A lone tryptophan sits at the end of a strand in this target, a sporulation protein from Bacillota. It marks one edge of a site that runs across strands rich in isoleucine and valine to a loop carrying an aspartate. The binder was a helical minibinder of 94 residues. Every structure and binding outcome described here came from a structure prediction model, and none was measured.

Target sequence: MKLINEFTFDFDITGPKVTASANAAIIENVLRVVLISDTSVTVDTGRFYVTVKGSRFVISEIWEGRMELEGKIEGIEFYKALGKD

Starting binder: GEAEVRAAMREFIRVINKILRDFQLIQKRGDSSGAAATMREAEQFLEDAQAVLERNPGGSPAARLLRVLLPVQRGSLNLLKRLYEEAEAEKAAN

Co-folded model of the target and the binder:
Amino acid sequence: MKLINEFTFDFDITGPKVTASANAAIIENVLRVVLISDTSVTVDTGRFYVTVKGSRFVISEIWEGRMELEGKIEGIEFYKALGKD
Amino acid sequence: GEAEVRAAMREFIRVINKILRDFQLIQKRGDSSGAAATMREAEQFLEDAQAVLERNPGGSPAARLLRVLLPVQRGSLNLLKRLYEEAEAEKAAN
């Protein structure tokens, strides 16, 4: 009970957040957008780059710290590049 | 001021989605017929958006976001140009 809540809070606070279904994704904590294509969107969230892979991407919203896209979602990847903490 | 920066952000979204549509048309159908018009529109938008940023030097959150997004759209546009050139060369070889 309390242990589960503590794990949830820690993950929610510290990292990039992607909310996705099969047909849409919302990326939060975005510091900058690196790449937009119809099959791949990469963003920098500070500690990690996040890449959403799929097909038929359409960008539905870009807001300060947030990007929304539609399309078939096939993968979500998190990377630490050289030079990131 | 802020109103024109927000309008440029909406236009950014409209133009990037035209670029993405032409990616799909070329890659899936070999249909490059719309890409030249999209490239001209994207070039015009990038010029117009740069002018908006020059009129709004204050560094508001929206202006800072637009400033970092324009190079991203330039990158997507460059990819579309390469795809277009390859598609046209393939047609000429037939």
């Amino acid at each position: 009970m309390k242990l589960i809540n503590e794990f949830t809070f820690d993950f929610d606070i510290t990292g990039p957040k992607v909310t996705a279904s099969a047909n849409a994704a919302i990326i939060e904590n975005v510091l900058r957008v690196v790449l937009i294509s119809d099959t791949s969107v990469t963003v920098d969230t500070g500690r990690f780059y996040v890449t959403v892979k799929g097909s038929r991407f359409v960008i539905s919203e870009i807001w300060e710290g947030r990007m929304e896209l539609e399309g078939k979602i096939e993968g979500i990847e998190f990377y630490k590049a050289l030079g990131k903490d | 001021g802020e109103a024109e920066v927000r309008a440029a952000m909406r236009e950014f979204i409209r133009v990037i989605n035209k670029i993405l549509r032409d990616f799909q048309l070329i890659q899936k159908r070999g249909d490059s017929s719309g890409a030249a018009a999209t490239m001209r529109e994207a070039e015009q938008f990038l010029e117009d958006a740069q002018a908006v940023l020059e009129r709004n030097p204050g560094g508001s959150p929206a202006a800072r976001l637009l400033r970092v997004l324009l190079p991203v759209q330039r990158g997507s546009l460059n990819l579309l140009k390469r795809l277009y050139e390859e598609a046209e060369a393939e047609k000429a070889a037939n």

The starting binder met the target with helices 1 and 3. Along helix 1, Phe12, Ile16 and Leu20 covered the target's Ile62, Ile59 and Ile36, while Asn17 hydrogen-bonded to the backbone of target Ile59. Further along, Phe23 and Gln24 faced the loop around target Asp38. From helix 3, Leu65 rested on the target's Ile62 and Trp63, Leu69 and Val72 reached its Val33, and Ser76 hydrogen-bonded to the backbone of its Ile36. Each mutant was compared with the parent sequence, meaning the best design up to that point.

The first mutant, p.Phe23Gln, scored far above the starting binder. The phenylalanine had leaned against target Ser37 and Asp38, a polar spot with little to offer an aromatic ring. Glutamine kept both contacts and added a hydrogen bond to the Asp38 backbone. The gain probably came from giving the loop an amide it could pair with, and the mutation was carried forward.

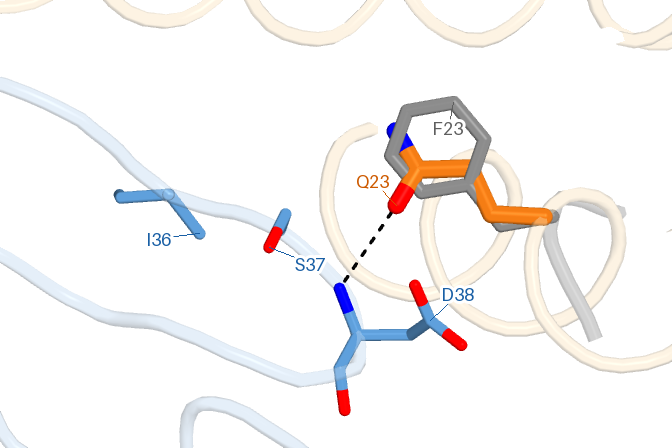
The p.Phe23Gln site, with the old side chain in gray, the new one in orange, and target Ile36, Ser37 and Asp38 in blue. Each close-up shows one of several predicted models, with close polar atoms joined by dashes; the discussion ignores those that don't recur across predictions.

For p.Leu20Lys, the predicted effect was strongly negative. The leucine had sat in the middle of the interface, among target Ile36, Ser37, Asp38, Phe57 and Ile59. With lysine there, the binder could not be placed reliably. Presumably the nearby aspartate could not repay the cost of burying a charge among hydrophobic side chains. Leu20 stayed.

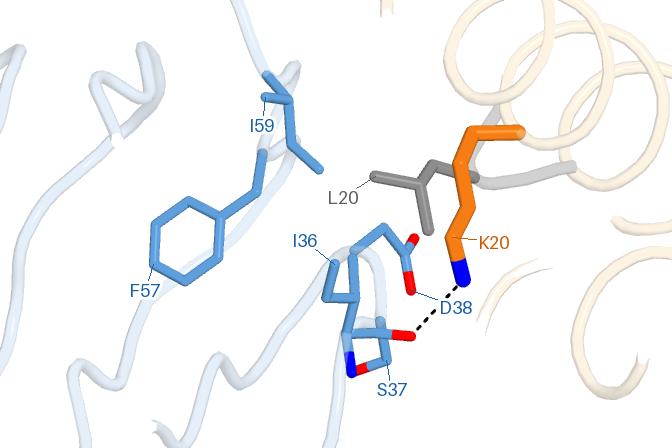
Binder p.Leu20Lys among target Ile36, Ser37, Asp38, Phe57 and Ile59.

A mutant combining p.Phe12Met, p.Asn17Val and p.Leu69Tyr scored far below the parent sequence and was dropped. Binder Phe12 and Leu69 had shared target Ile62, with Leu69 also on Val33, and Asn17 had held the target backbone at Ile59. No trustworthy complex emerged. Valine cannot make that side-chain hydrogen bond, and tyrosine may have been too bulky, but the three effects could not be separated.

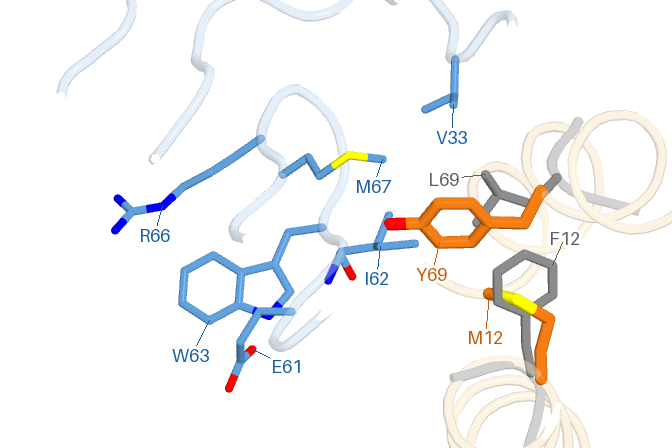
Binder p.Leu69Tyr and p.Phe12Met, laid onto the earlier pose, with target Val33, Ile62, Trp63 and their neighbours.

The mutation p.Ile13Leu scored about level with the parent sequence. Isoleucine had only grazed the target from Ile59 to Ile62, whereas leucine, which branches one carbon further out, settled against those two isoleucines. The closer packing brought no clear benefit, so it was not adopted.

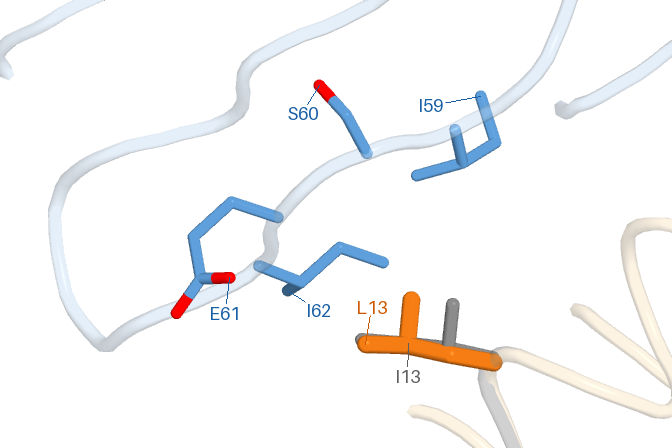
Binder p.Ile13Leu beside target Ile59, Ser60, Glu61 and Ile62.

With p.Gln27Arg, the predicted effect was positive. Glutamine had hydrogen-bonded to target Asp38, and arginine now lay against that residue and formed a salt bridge with it. The backbone of binder Gln24 also gained a hydrogen bond to the same aspartate. A long, positively charged donor suits a carboxylate on a loop, and this fuller set of polar contacts likely explained the improvement. Arg27 joined Gln23 in the parent sequence.

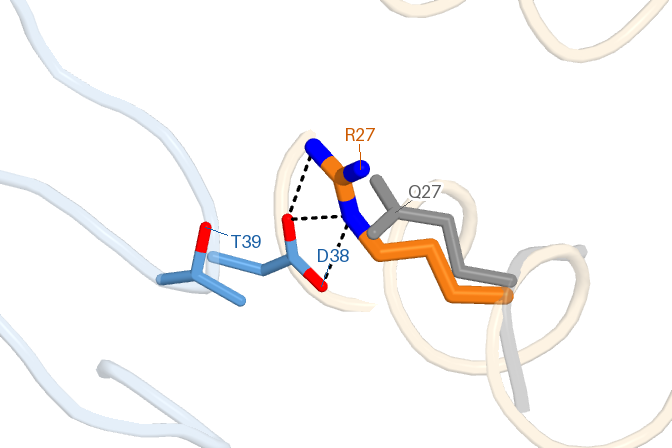
Binder p.Gln27Arg facing target Asp38 and Thr39.

At the same position, p.Arg27Met scored far below the new parent sequence. Methionine found no lasting contact with the target, and both the salt bridge to Asp38 and the hydrogen bond from the binder's Gln24 backbone disappeared. A long, flexible side chain was apparently of little use without a polar end for the carboxylate. Arginine was kept.

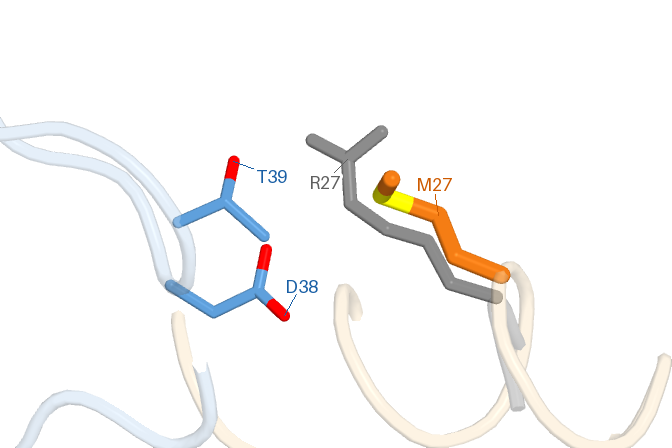
Binder p.Arg27Met with target Asp38 and Thr39.

The predicted effect of p.Arg29Ser was neutral. Neither arginine nor serine made a persistent contact with the target from this position on helix 1, which fitted the indifference to losing both length and charge. The parent sequence was unchanged.

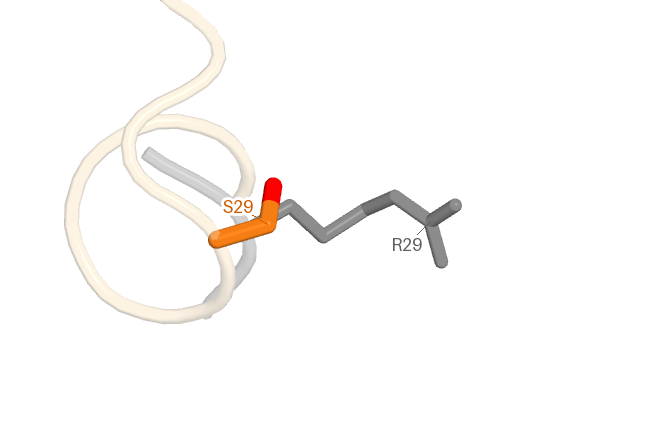
Binder p.Arg29Ser, with no target residue near enough to draw.

The p.Asn17Leu mutant scored far below the parent sequence and was set aside. Asparagine had lain against target Val58 and Ile59 while hydrogen-bonding to the Ile59 backbone, and leucine left the binder without a dependable placement. Leucine is similar in size and might seem a natural partner for those hydrophobic neighbours. The result suggested that the important partner was the strand's backbone, which needs a polar group.

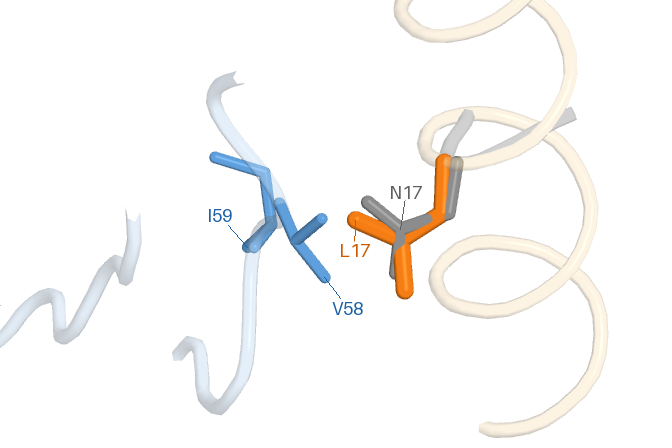
Binder p.Asn17Leu, laid onto the earlier pose, next to target Val58 and Ile59.

On helix 3, p.Ser76Thr scored much the same as the parent sequence. Threonine preserved the hydrogen bond to the backbone of target Ile36 and, with its extra methyl group, also packed against that residue. Elsewhere, binder Leu20, Gln23 and Gln24 lost their packing against target Phe57, Ser37 and Asp38, respectively. Gains and losses may have cancelled, and serine remained.

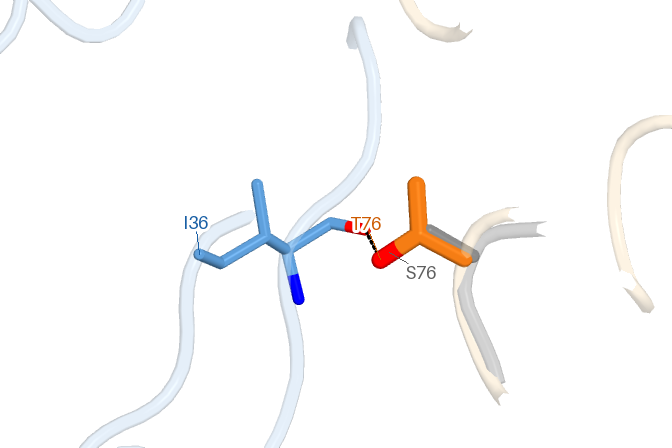
Binder p.Ser76Thr alongside target Ile36.

The mutation p.Phe12Leu had no appreciable predicted effect. The ring had reached target Ile62, but the shorter leucine had no regular partner, and binder Ile16 also slipped off target Ile59. The ring's contact thus seemed dispensable, perhaps because binder Leu65 and Leu69 also covered Ile62. The parent sequence retained Phe12.

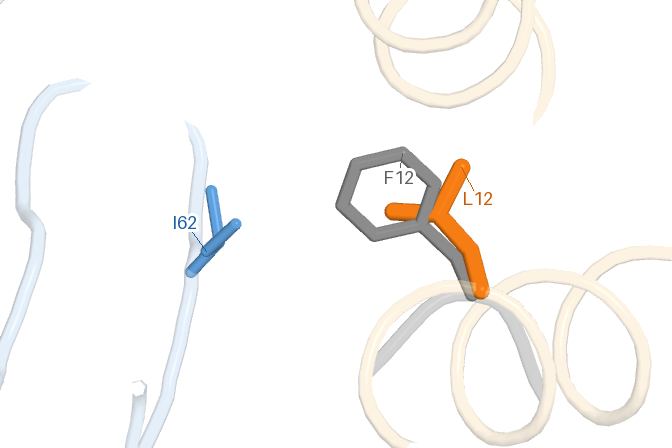
Binder p.Phe12Leu near target Ile62.

Together, p.Phe12Trp, p.Asn17His and p.Ser76Met had a strongly negative predicted effect and were discarded. Binder Asn17 and Ser76 had hydrogen-bonded to the target backbone at Ile59 and Ile36. This mutant replaced both while enlarging the ring beside target Ile62, and it gave no convincing complex. Disturbing a polar anchor on each helix was a plausible cause, though no single mutation could be blamed.

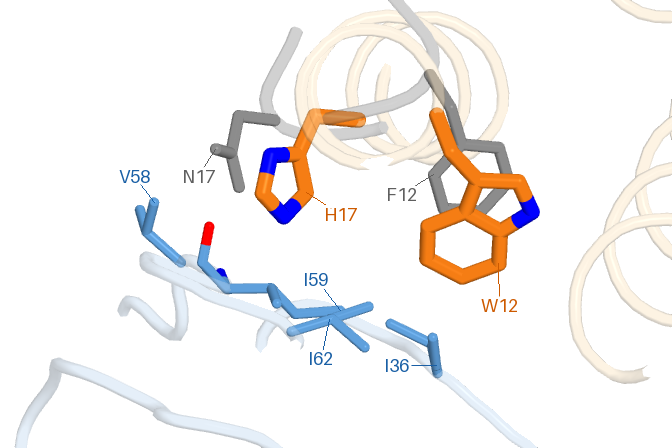
Binder p.Asn17His and p.Phe12Trp with target Ile36, Val58, Ile59 and Ile62.

The p.Ile16Val mutant scored on a par with the parent sequence. Isoleucine had spanned target Ile36 and Ile59, and valine, one carbon smaller, touched only Ile59. The patch appeared to tolerate a slightly smaller branched side chain, but nothing was gained and Ile16 stayed.

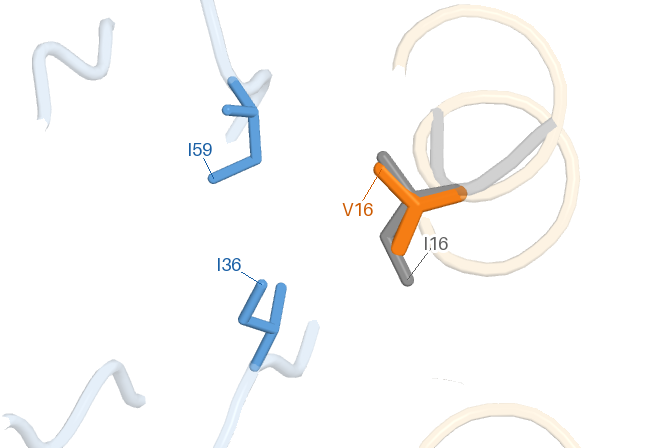
Binder p.Ile16Val opposite target Ile36 and Ile59.

When p.Ile13Leu came up again, now with Arg27 in the binder, its predicted effect was once more neutral. Leucine turned glancing contacts with target Ile59 and Ile62 into proper packing, while binder Asn17 stopped packing against Ile59. This looked like a redistribution of contact along the strand, and the mutation was not kept.

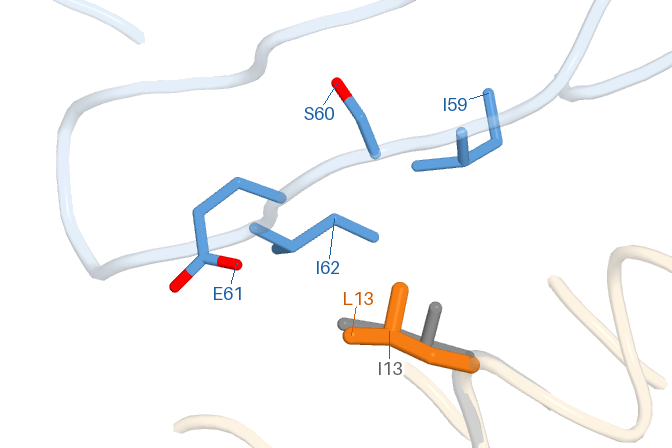
Binder p.Ile13Leu along the target stretch from Ile59 to Ile62.

A mutant carrying p.Gln24Ala, p.Pro61Tyr and p.Val68Glu scored above the parent sequence. Ala24 gave up the glutamine's contact with target Arg56 but still lay against Asp38 and kept its backbone hydrogen bond there. Binder Pro61 had only brushed target Glu64, whereas tyrosine packed against Trp63 and Glu64 and hydrogen-bonded to the Glu64 backbone. Binder Glu68 just reached target Leu31 and Arg32, where valine had made no lasting contact.

The surroundings shifted too. Binder Arg6 and Ala62 came against target Trp63, and binder Arg27 reached target Thr39, although binder Arg64 lost its salt bridge to target Glu64. Better enclosure of the tryptophan, with an aromatic ring among its neighbours, was an attractive explanation, but none of the mutations was tested alone. All three were carried forward.

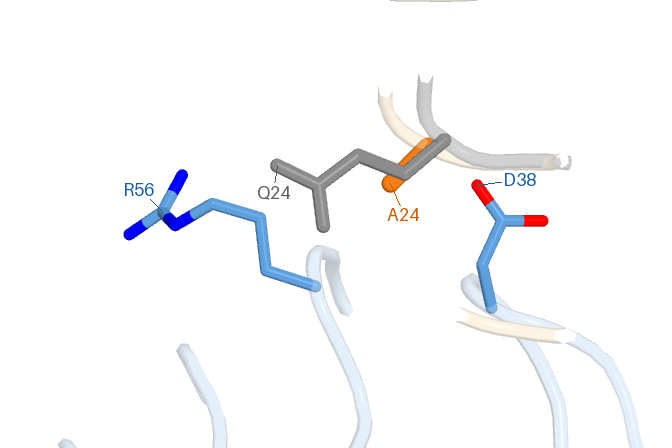
Binder p.Gln24Ala with target Asp38 and Arg56.

On that background, the predicted effect of p.Asn17Tyr was negative. Tyrosine still touched target Val58 but lost both the packing and the backbone hydrogen bond at Ile59. Its binder neighbours rearranged: Ile13 traded target Ile62 for Glu61, Leu20 traded Asp38 for Val58, and Ile16 left Ile59. The ring probably held its hydroxyl too far out to replace the short amide, so Asn17 remained.

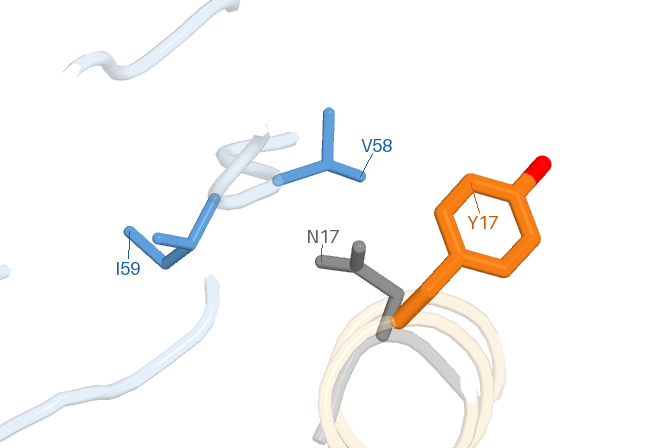
Binder p.Asn17Tyr beside target Val58 and Ile59.

The mutation p.Arg27His scored roughly even with the parent sequence. Arginine's salt bridge to target Asp38, and its packing against Asp38 and Thr39, gave way to a hydrogen bond from histidine to the aspartate. Set beside the methionine result, this implied that a polar link to Asp38 mattered more than a full charge, at least in this background. The contacts did not explain why histidine matched arginine when glutamine earlier had not. Arg27 was retained.

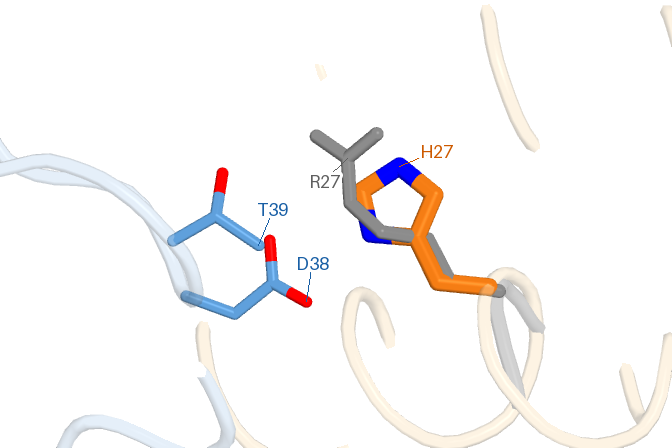
Binder p.Arg27His across from target Asp38 and Thr39.

The combination of p.Asn17Leu, p.Leu20Arg and p.Leu65Met scored far below the parent sequence and went no further. Its placement on the target was too uncertain for new contacts to be read. The p.Asn17Leu mutation had already been very damaging alone and could have sufficed here. Arginine also brought a charge to the hydrophobic centre near target Ile36 and Ile59, while the effect of methionine beside target Ile62 and Trp63 remained unknown.

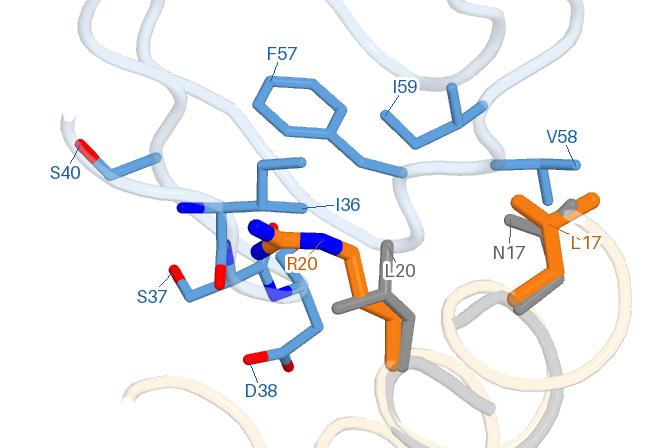
Binder p.Leu20Arg and p.Asn17Leu, laid onto the earlier pose, with target residues including Ile36, Asp38, Phe57, Val58 and Ile59.

For p.Ile16Phe, the predicted effect was large and negative. Isoleucine had fitted against target Ile36 and Ile59, and phenylalanine yielded no reliable arrangement of the two chains. Since valine had been tolerated and all three are hydrophobic, the likely problem was size and shape, with a rigid ring holding helix 1 off the strands. The mutation was rejected.

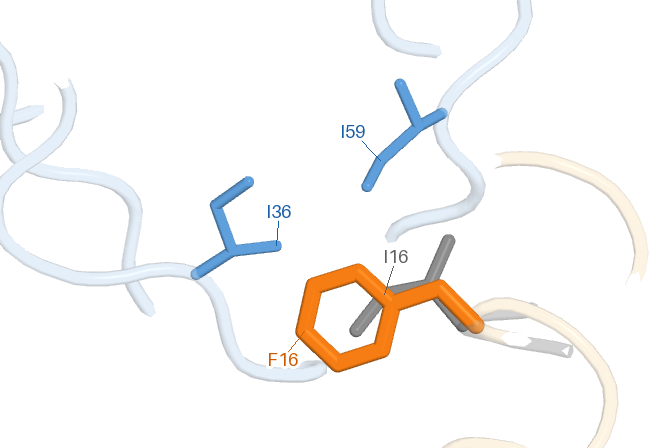
Binder p.Ile16Phe next to target Ile36 and Ile59.

A mutant with p.Arg6Ile, p.Leu20Arg and p.Val72Met scored far below the parent sequence and was not kept. Binder Arg6 had rested on target Trp63, Leu20 had filled the central patch, and Val72 had lain along the target strand from Val33 to Ile36. The model found no secure position for this mutant. A charge at position 20 was the leading suspect, given the lysine result, but the other two mutations may have contributed.

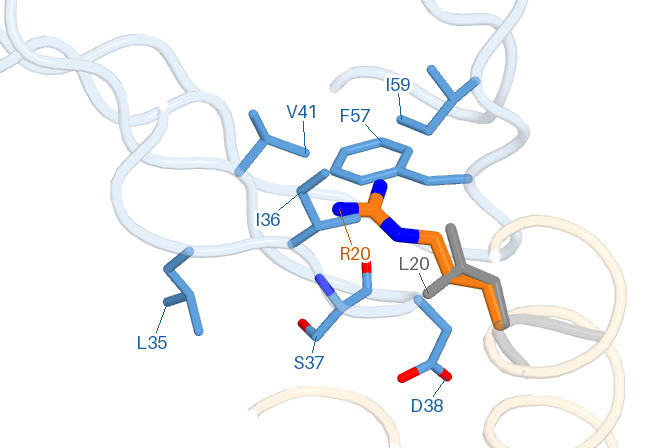
Binder p.Leu20Arg, laid onto the earlier pose, amid target residues including Leu35, Ile36, Asp38, Phe57 and Ile59.

The best design overall carried p.Phe23Gln, p.Gln24Ala, p.Gln27Arg, p.Pro61Tyr and p.Val68Glu. It scored far above the starting binder, and its interface was predicted with confidence, although binder Lys28 sat close to the similarly charged target Arg56.

Final binder: GEAEVRAAMREFIRVINKILRDQALIRKRGDSSGAAATMREAEQFLEDAQAVLERNPGGSYAARLLRELLPVQRGSLNLLKRLYEEAEAEKAAN

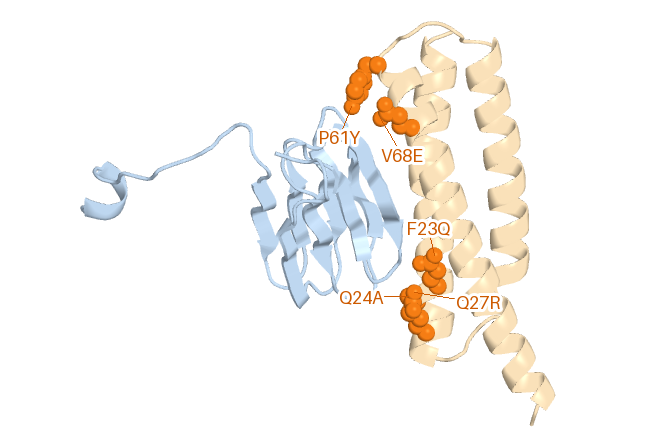
The whole final complex, with the target in pale blue, the binder in pale orange and the side chains that differ from the start as orange spheres.

Against this target, the predictions favored a compact hydrophobic centre with polar groups placed to meet the target's backbone. Binder Leu20 and a modest branched residue at 16, isoleucine or valine, covered target Ile36 and Ile59. Binder Leu65, Leu69 and Val72 extended that cover toward target Ile62 and Val33, though they were never varied alone. Asparagine was preferred at 17, apparently for its hydrogen bond to the target's Ile59 backbone, and either serine or threonine at 76 served the Ile36 backbone. Binder positions 12, 13 and 29 tolerated the single mutations tried.

At the target's Asp38 loop, the predictions favored polar partners: glutamine at binder position 23, and arginine or histidine at 27. At the other end, they favored a design that surrounded target Trp63 with binder Tyr61, Arg6, Ala62 and Leu65, with the caveat that the tyrosine arrived alongside two other mutations. The choices they argued against were a positive charge at binder position 20, a bulky ring at 16, loss of the amide at 17, and purely hydrophobic side chains at 23 or 27, facing the aspartate.